# Mutating a nanobody against a PRC-barrel protein

The target was a PRC-barrel domain containing protein from Cyclobacteriaceae: MENTNGYRVLSGSNLQGTDVRTPADESIGEIKDIMIDVSTGEVLYAVLSVSTGFLNLENKYFAVAWKALDFNKYRAADDNDHVITLDVSKERLEKSPGFDKDNWPSHADSDFANSVNSYYGVEVHRTL

The starting nanobody was: EVQLVESGGGLVQAGGSLRLSCVASGIDIEDDAMAWYRQPPGNERDWVATIVDDEPTYADSVKGRFTVSRDNAKNTLYLQMNSLEPEDTATYYCWDILKPIWGQGTLVTVSS

Co-folded model of the target and the binder:
Amino acid sequence: MENTNGYRVLSGSNLQGTDVRTPADESIGEIKDIMIDVSTGEVLYAVLSVSTGFLNLENKYFAVAWKALDFNKYRAADDNDHVITLDVSKERLEKSPGFDKDNWPSHADSDFANSVNSYYGVEVHRTL
Amino acid sequence: EVQLVESGGGLVQAGGSLRLSCVASGIDIEDDAMAWYRQPPGNERDWVATIVDDEPTYADSVKGRFTVSRDNAKNTLYLQMNSLEPEDTATYYCWDILKPIWGQGTLVTVSS
Repeated sequence: MENTNGYRVLSGSNLQGTDVRTPADESIGEIKDIMIDVSTGEVLYAVLSVSTGFLNLENKYFAVAWKALDFNKYRAADDNDHVITLDVSKERLEKSPGFDKDNWPSHADSDFANSVNSYYGVEVHRTL
Repeated sequence: EVQLVESGGGLVQAGGSLRLSCVASGIDIEDDAMAWYRQPPGNERDWVATIVDDEPTYADSVKGRFTVSRDNAKNTLYLQMNSLEPEDTATYYCWDILKPIWGQGTLVTVSS
């Protein structure tokens, strides 16, 4: 069931550093950044920093399809312990699209964005 | 040489069915995340279906009509397309997502 309460507006600064966990409440890491298509204003994907306790891959960030993130446990502003849920196994995350911390995608790469969305099985319709 | 080669496209009337094949050569696709995309005339490529760890996912426009599967013994990915509509007219591409490797495409034309 999708969000029906109308309070699903979050600032970028509140999203950065937000804890990401599995549905079983196992820590995965945190939101590092959000990549936005400046020509449309649409979010392309989230950038996930994975904790060393979940994966030992110090030099990588992972790209996560926006619709794969679950905000149902993201609490209102009166609680500082906000959690985003990502239903992914350790093995599936390790194989997922990612990039080196020192080599961020610097231009629109439709294949990379498509790989992220296809990997997570989510649909995004874009003309640019 | 590493290739993905699609076949099975053609002209079909609305309501009909086609089965597309994507045969891999030079690589083993058994454990790979694989997808089907389509490019309607004059438009960008649209995602159709993905299969990861034998778990398929589908675009809303094709759910219940299309089925993705693979046959590891034949190193082949399939797309079964039923209840075809004119809006399904496109060149269909097989994609090994993380390599990445695209196929050359196979044209499907659905007439009313």

Numbering runs sequentially along each chain, without antibody-specific conventions. All structures and outcomes were computed, so any effect on binding is a prediction that no experiment has checked.

The site centered on a helical stretch of the target, Asp111 to Tyr120, with nearby Arg92, Pro97 and Gly121 to Glu123. The nanobody met it with all three CDR loops and several framework residues. The starting sequence served as the first working design.

## Design 1: Phe50, Leu52, Phe98

With phenylalanine in place of both Thr50 and Leu98, and leucine in place of Val52, the nanobody ranked far worse. Thr50 had hydrogen-bonded to the backbone of target Ser118, which a phenylalanine side chain cannot do. No reliable pose emerged to show which mutation mattered.

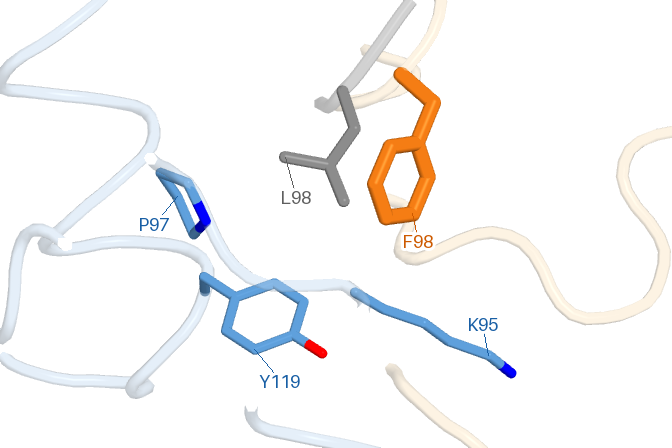
Phenylalanine in place of Leu98, overlaid on the earlier pose near target Pro97 and Tyr119, with the old side chain gray, the new orange and target residues blue. Here and below, any dashes link polar atoms that lie close in one sampled model; the description keeps to bonds found in a majority of the models.

## Design 2: Pro57, Asp59, Tyr97

Proline in place of Thr57, aspartate in place of Ala59 and tyrosine in place of Ile97 were far inferior by the score, leaving the pose uncertain. Ala59 had rested against target Glu123, so aspartate may have introduced repulsion. Tyrosine may have crowded target Ser115 and Ser118.

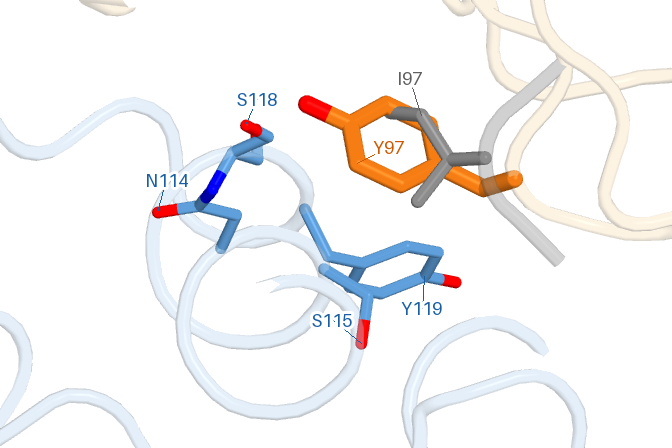
Tyrosine in place of Ile97, overlaid on the earlier pose beside target Ser115 and Ser118.

## Design 3: Val50, Glu53, Arg98

Valine in place of Thr50, glutamate in place of Asp53 and arginine in place of Leu98 ranked much lower, without a dependable pose. Valine lacks threonine's hydrogen-bonding hydroxyl, and arginine brought charge where leucine had covered target Pro97 and Tyr119. Either could have contributed.

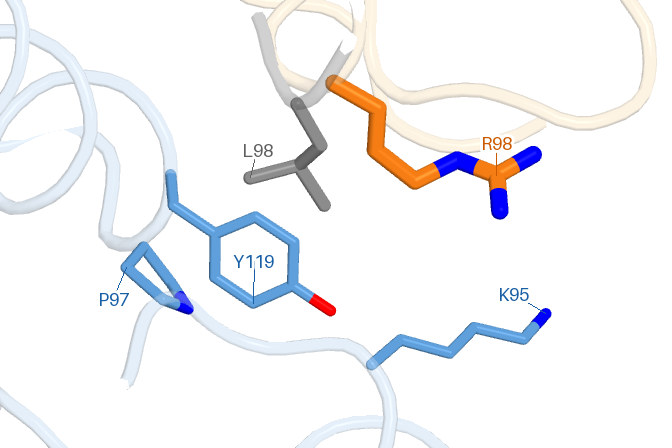
Arginine in place of Leu98, overlaid on the earlier pose near target Lys95, Pro97 and Tyr119.

## Design 4: Ser53, Leu97

Serine in place of Asp53 and leucine in place of Ile97 ranked far lower, and the model found no convincing arrangement. Asp53 had only grazed target Arg92, and leucine preserved the nonpolar character facing target Ser115 and Ser118, so the old contacts explained little.

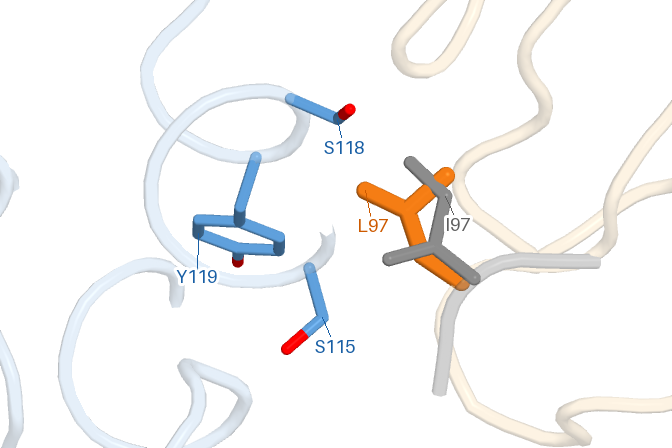
Leucine in place of Ile97, overlaid on the earlier pose beside target Ser115, Ser118 and Tyr119.

## Design 5: Ile59, Phe98

A design with isoleucine in place of Ala59 and phenylalanine in place of Leu98 was greatly inferior by the score. Both added bulk at existing contacts, against target Glu123 and Pro97 respectively. Crowding was plausible, but no trustworthy pose confirmed it.

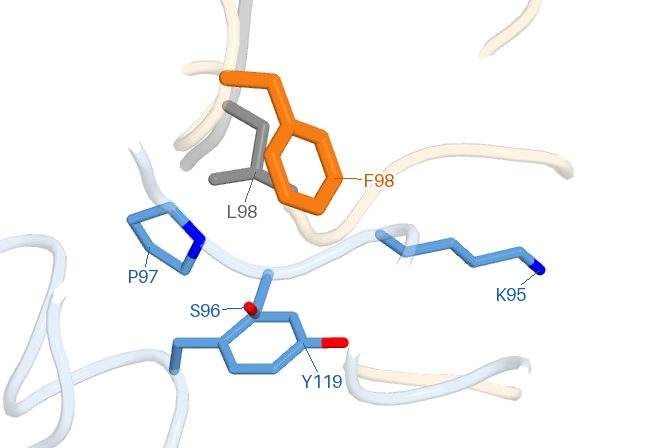
Phenylalanine in place of Leu98, near target Pro97 and Tyr119.

## Design 6: Thr55, Ile57

Threonine in place of Glu55 and isoleucine in place of Thr57 ranked much worse, with the pose unresolved. Neutral threonine could not reproduce Glu55's salt bridge to target Arg92, a possible cause, although the residue against target Gly121 had changed too.

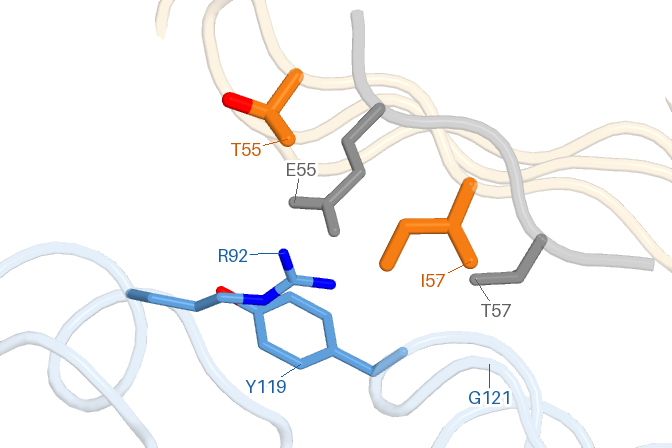
Threonine in place of Glu55 and isoleucine in place of Thr57, near target Arg92 and Gly121.

## Design 7: Pro33, Ile98, Met100

Proline in place of Ala33, isoleucine in place of Leu98 and methionine in place of Pro100 ranked higher, and this became the working design. In CDR3, Pro100 had made no consistent contact, whereas the longer, flexible methionine reached target Asp111 and Phe112. Pro33 retained alanine's contact with target Tyr119, while Ile98 kept target Pro97 but left Tyr119.

The backbone of nanobody Ile97 also gained a hydrogen bond to target Ser115, though packing on target Gly121 and Val122 diminished. The added CDR3 contacts may have helped, but no mutation was tested alone.

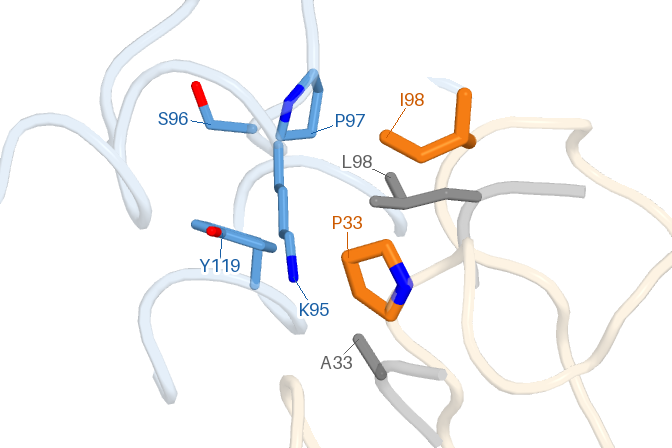
Isoleucine in place of Leu98 and proline in place of Ala33, near target Pro97 and Tyr119.

## Design 8: Leu57, Asn97, Lys100

Leucine in place of Thr57, asparagine in place of Ile97 and lysine in place of Met100 were inferior by the score. Asn97 hydrogen-bonded to target Ser115 and Ser118 but gave up packing on Ser118 and Tyr119, perhaps a poor trade. Lys100 kept methionine's partners, Leu57 merely brushed the target, and nanobody Glu44 lost a salt bridge to target Arg126.

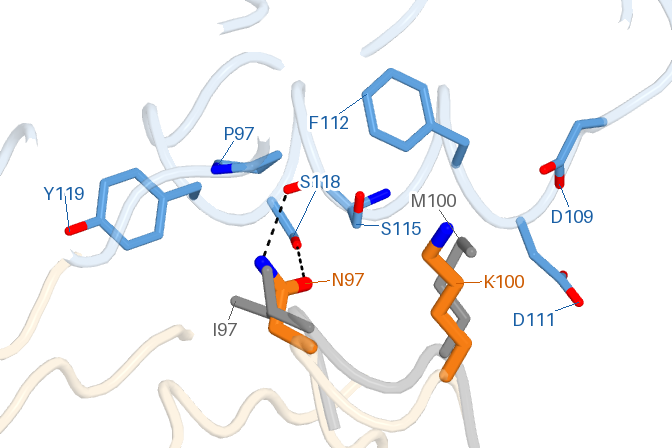
Asparagine in place of Ile97 and lysine in place of Met100, near target Asp111, Phe112, Ser115 and Ser118.

## Design 9: Ile52, Arg57

With isoleucine in place of Val52 and arginine in place of Thr57, the nanobody ranked better, and both CDR2 mutations joined the working design. Ile52 kept valine's packing against target Arg92 and Tyr119. Where threonine had skimmed target Gly121, the longer arginine hydrogen-bonded to the backbone of target Tyr120, possibly offsetting its proximity to the positive Arg92. Nanobody Met100 gained contact with target Ser115, while Thr50 stopped packing on target Ser118.

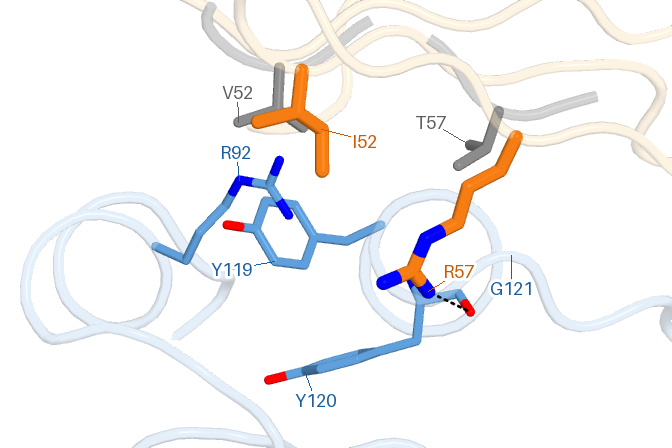
Isoleucine in place of Val52 and arginine in place of Thr57, near target Arg92, Tyr119 and Tyr120.

## Design 10: Tyr55, Leu97

Tyrosine in place of Glu55 and leucine in place of Ile97 ranked lower. Tyrosine still lay against target Arg92 but lacked the charge for a salt bridge. Leu97 lost packing on target Ser118, and nanobody Trp95 on target Asn114 and Ser115. These losses apparently outweighed gains elsewhere, including a hydrogen bond from nanobody Tyr37 to Ser118.

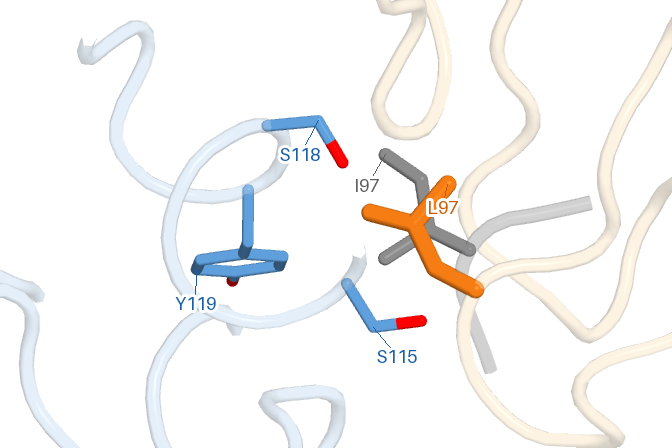
Leucine in place of Ile97, beside target Ser115, Ser118 and Tyr119.

## Design 11: Tyr35, Arg97

Tyrosine in place of Ala35 and arginine in place of Ile97 ranked far worse and yielded no credible pose. Both put larger side chains beside target Ser118, where the helix may have left little room.

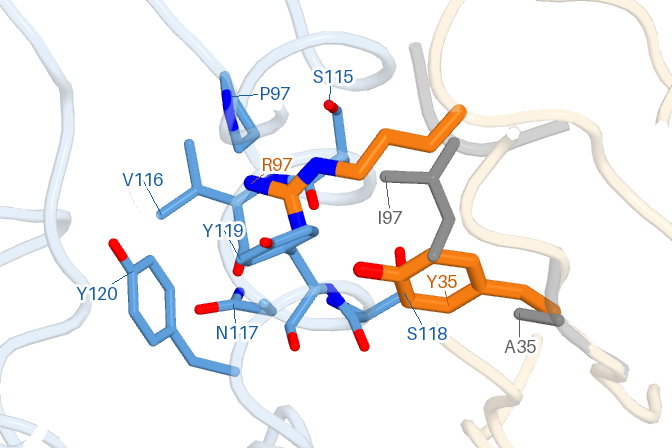
Tyrosine in place of Ala35 and arginine in place of Ile97, overlaid on the earlier pose near target Ser115, Ser118 and Tyr119.

## Design 12: Glu33, Ser57

Glutamate in place of Pro33 and serine in place of Arg57 were much inferior by the score, with no settled pose. Glutamate put charge where proline had met target Tyr119, and serine was probably too short to reach the backbone of target Tyr120.

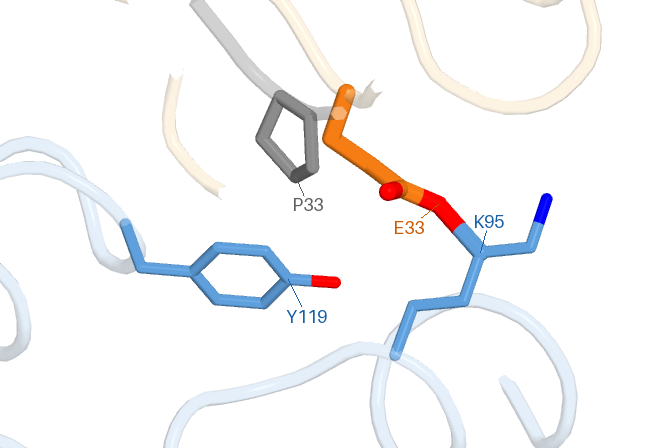
Glutamate in place of Pro33, near target Lys95 and Tyr119.

## Design 13: Arg33, Met52

The nanobody ranked far lower with arginine in place of Pro33 and methionine in place of Ile52. Two compact residues against target Tyr119 became long and flexible, which may have spoiled the fit, though the pose was too uncertain to tell.

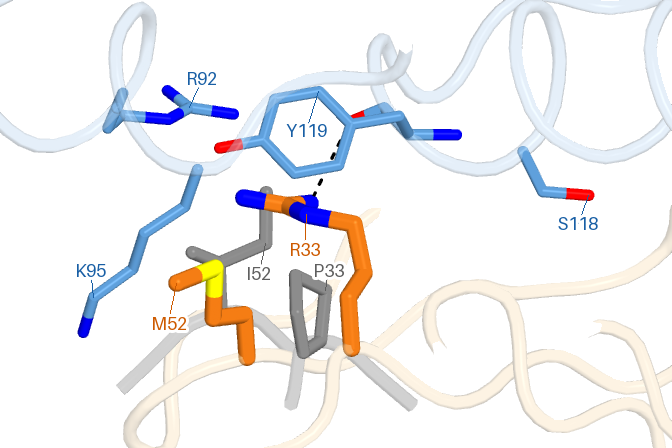
Arginine in place of Pro33 and methionine in place of Ile52, near target Arg92, Lys95 and Tyr119.

## Design 14: Ile33, Val98

Isoleucine in place of Pro33 and valine in place of Ile98 ranked much worse and gave no reliable pose. Both remained nonpolar, suggesting that shape mattered near target Tyr119 and Pro97, or that proline's rigidity had supported CDR1.

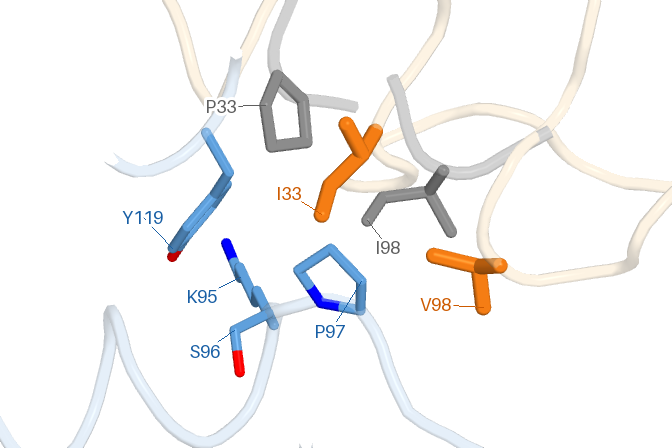
Isoleucine in place of Pro33 and valine in place of Ile98, near target Pro97 and Tyr119.

## Design 15: Arg50, Leu100

Arginine in place of Thr50 and leucine in place of Met100 ranked worse. Arg50 kept the hydrogen bond to target Ser118's backbone and added one to Tyr119's, but brought more positive charge near target Arg92. Leu100 only grazed target Asp111, Phe112 and Ser115, where methionine had packed. Nanobody Trp95 also lost its hydrogen bond to Ser118.

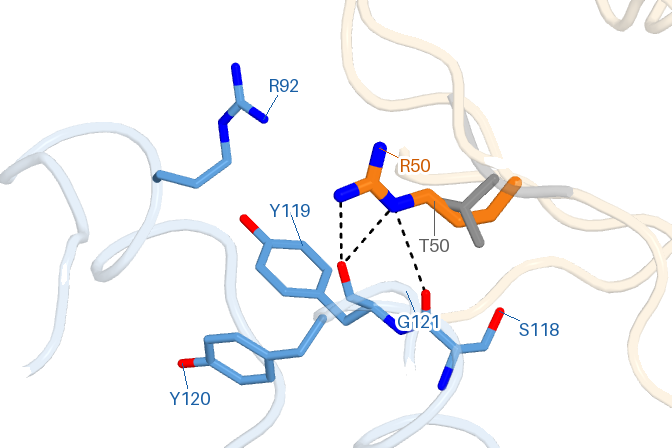
Arginine in place of Thr50, near target Arg92, Ser118 and Tyr119.

## Design 16: Trp52, Lys100

Tryptophan in place of Ile52 and lysine in place of Met100 were far inferior by the score. Trp52 kept isoleucine's partners and added a hydrogen bond to target Tyr119's backbone, but Lys100 packed only on target Asp111. Nanobody Asp53 lost its salt bridge to target Lys95, and Ile98 moved from target Pro97 to Tyr119, hinting at a shifted fit.

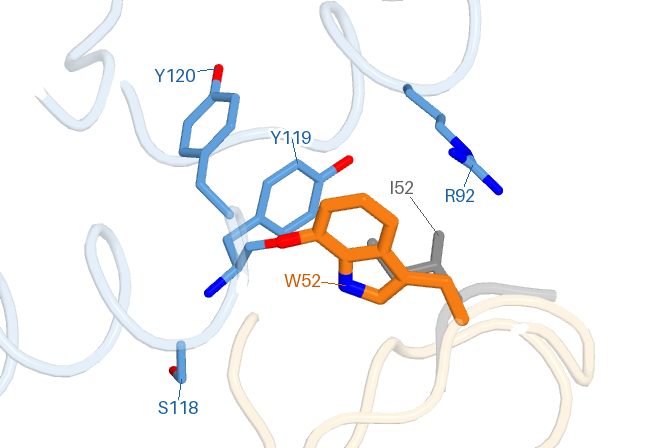
Tryptophan in place of Ile52, near target Arg92 and Tyr119.

## Design 17: Arg33, Glu57, Val97

Arginine in place of Pro33, glutamate in place of Arg57 and valine in place of Ile97 ranked much lower, without a convincing pose. Glutamate might have complemented target Arg92, but cannot normally donate a hydrogen bond to target Tyr120's backbone. Both other mutations altered residues that had packed on target Tyr119, so the cause remained open.

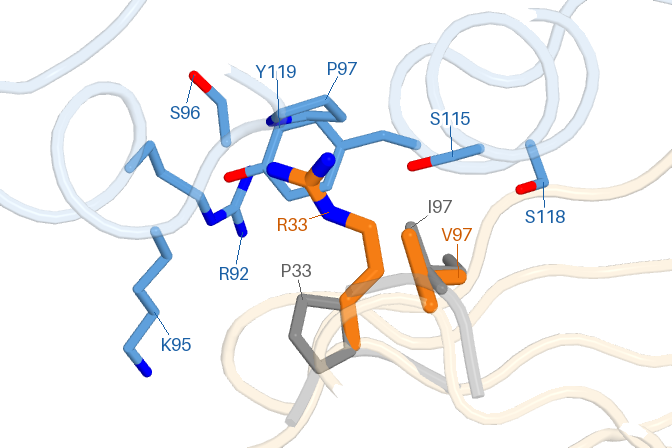
Arginine in place of Pro33 and valine in place of Ile97, overlaid on the earlier pose near target Ser115, Ser118 and Tyr119.

## The resulting nanobody

Design 9 was the best overall, carrying Pro33, Ile52, Arg57, Ile98 and Met100. It ranked far better than the start, and its interface was predicted with confidence.

Its sequence was: EVQLVESGGGLVQAGGSLRLSCVASGIDIEDDPMAWYRQPPGNERDWVATIIDDEPRYADSVKGRFTVSRDNAKNTLYLQMNSLEPEDTATYYCWDIIKMIWGQGTLVTVSS

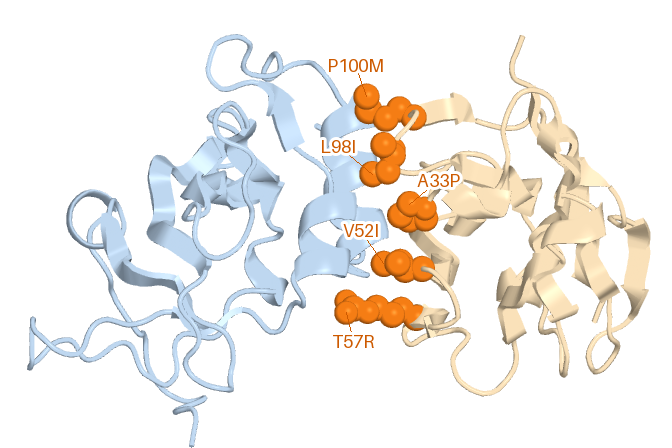
The final complex, with the target pale blue, the nanobody pale orange and side chains differing from the start as orange spheres.

## What the target wants from a binder

The predictions favored compact nonpolar side chains around target Tyr119 and Pro97, supplied by nanobody Pro33, Ile52, Ile97 and Ile98, with flexible Met100 reaching target Asp111, Phe112 and Ser115. Aromatic Tyr37, Trp47, Trp95 and Trp102 also lined the interface but were never varied.

The favored polar contacts were hydrogen bonds from nanobody Thr50 and Arg57 to the backbone of target Ser118 and Tyr120, and salt bridges from nanobody Asp53 and Glu55 to target Lys95 and Arg92. Small Ala59 sat against target Glu123.

The predictions disfavored designs with charge at nanobody positions 33, 97, 98 or 100, large rings at 35, 50, 52, 97 or 98, or no acid at 55. Extra hydrogen bonds did not ensure a higher rank when packing was lost. Because mutations always came in groups, these preferences remain inferences about each position.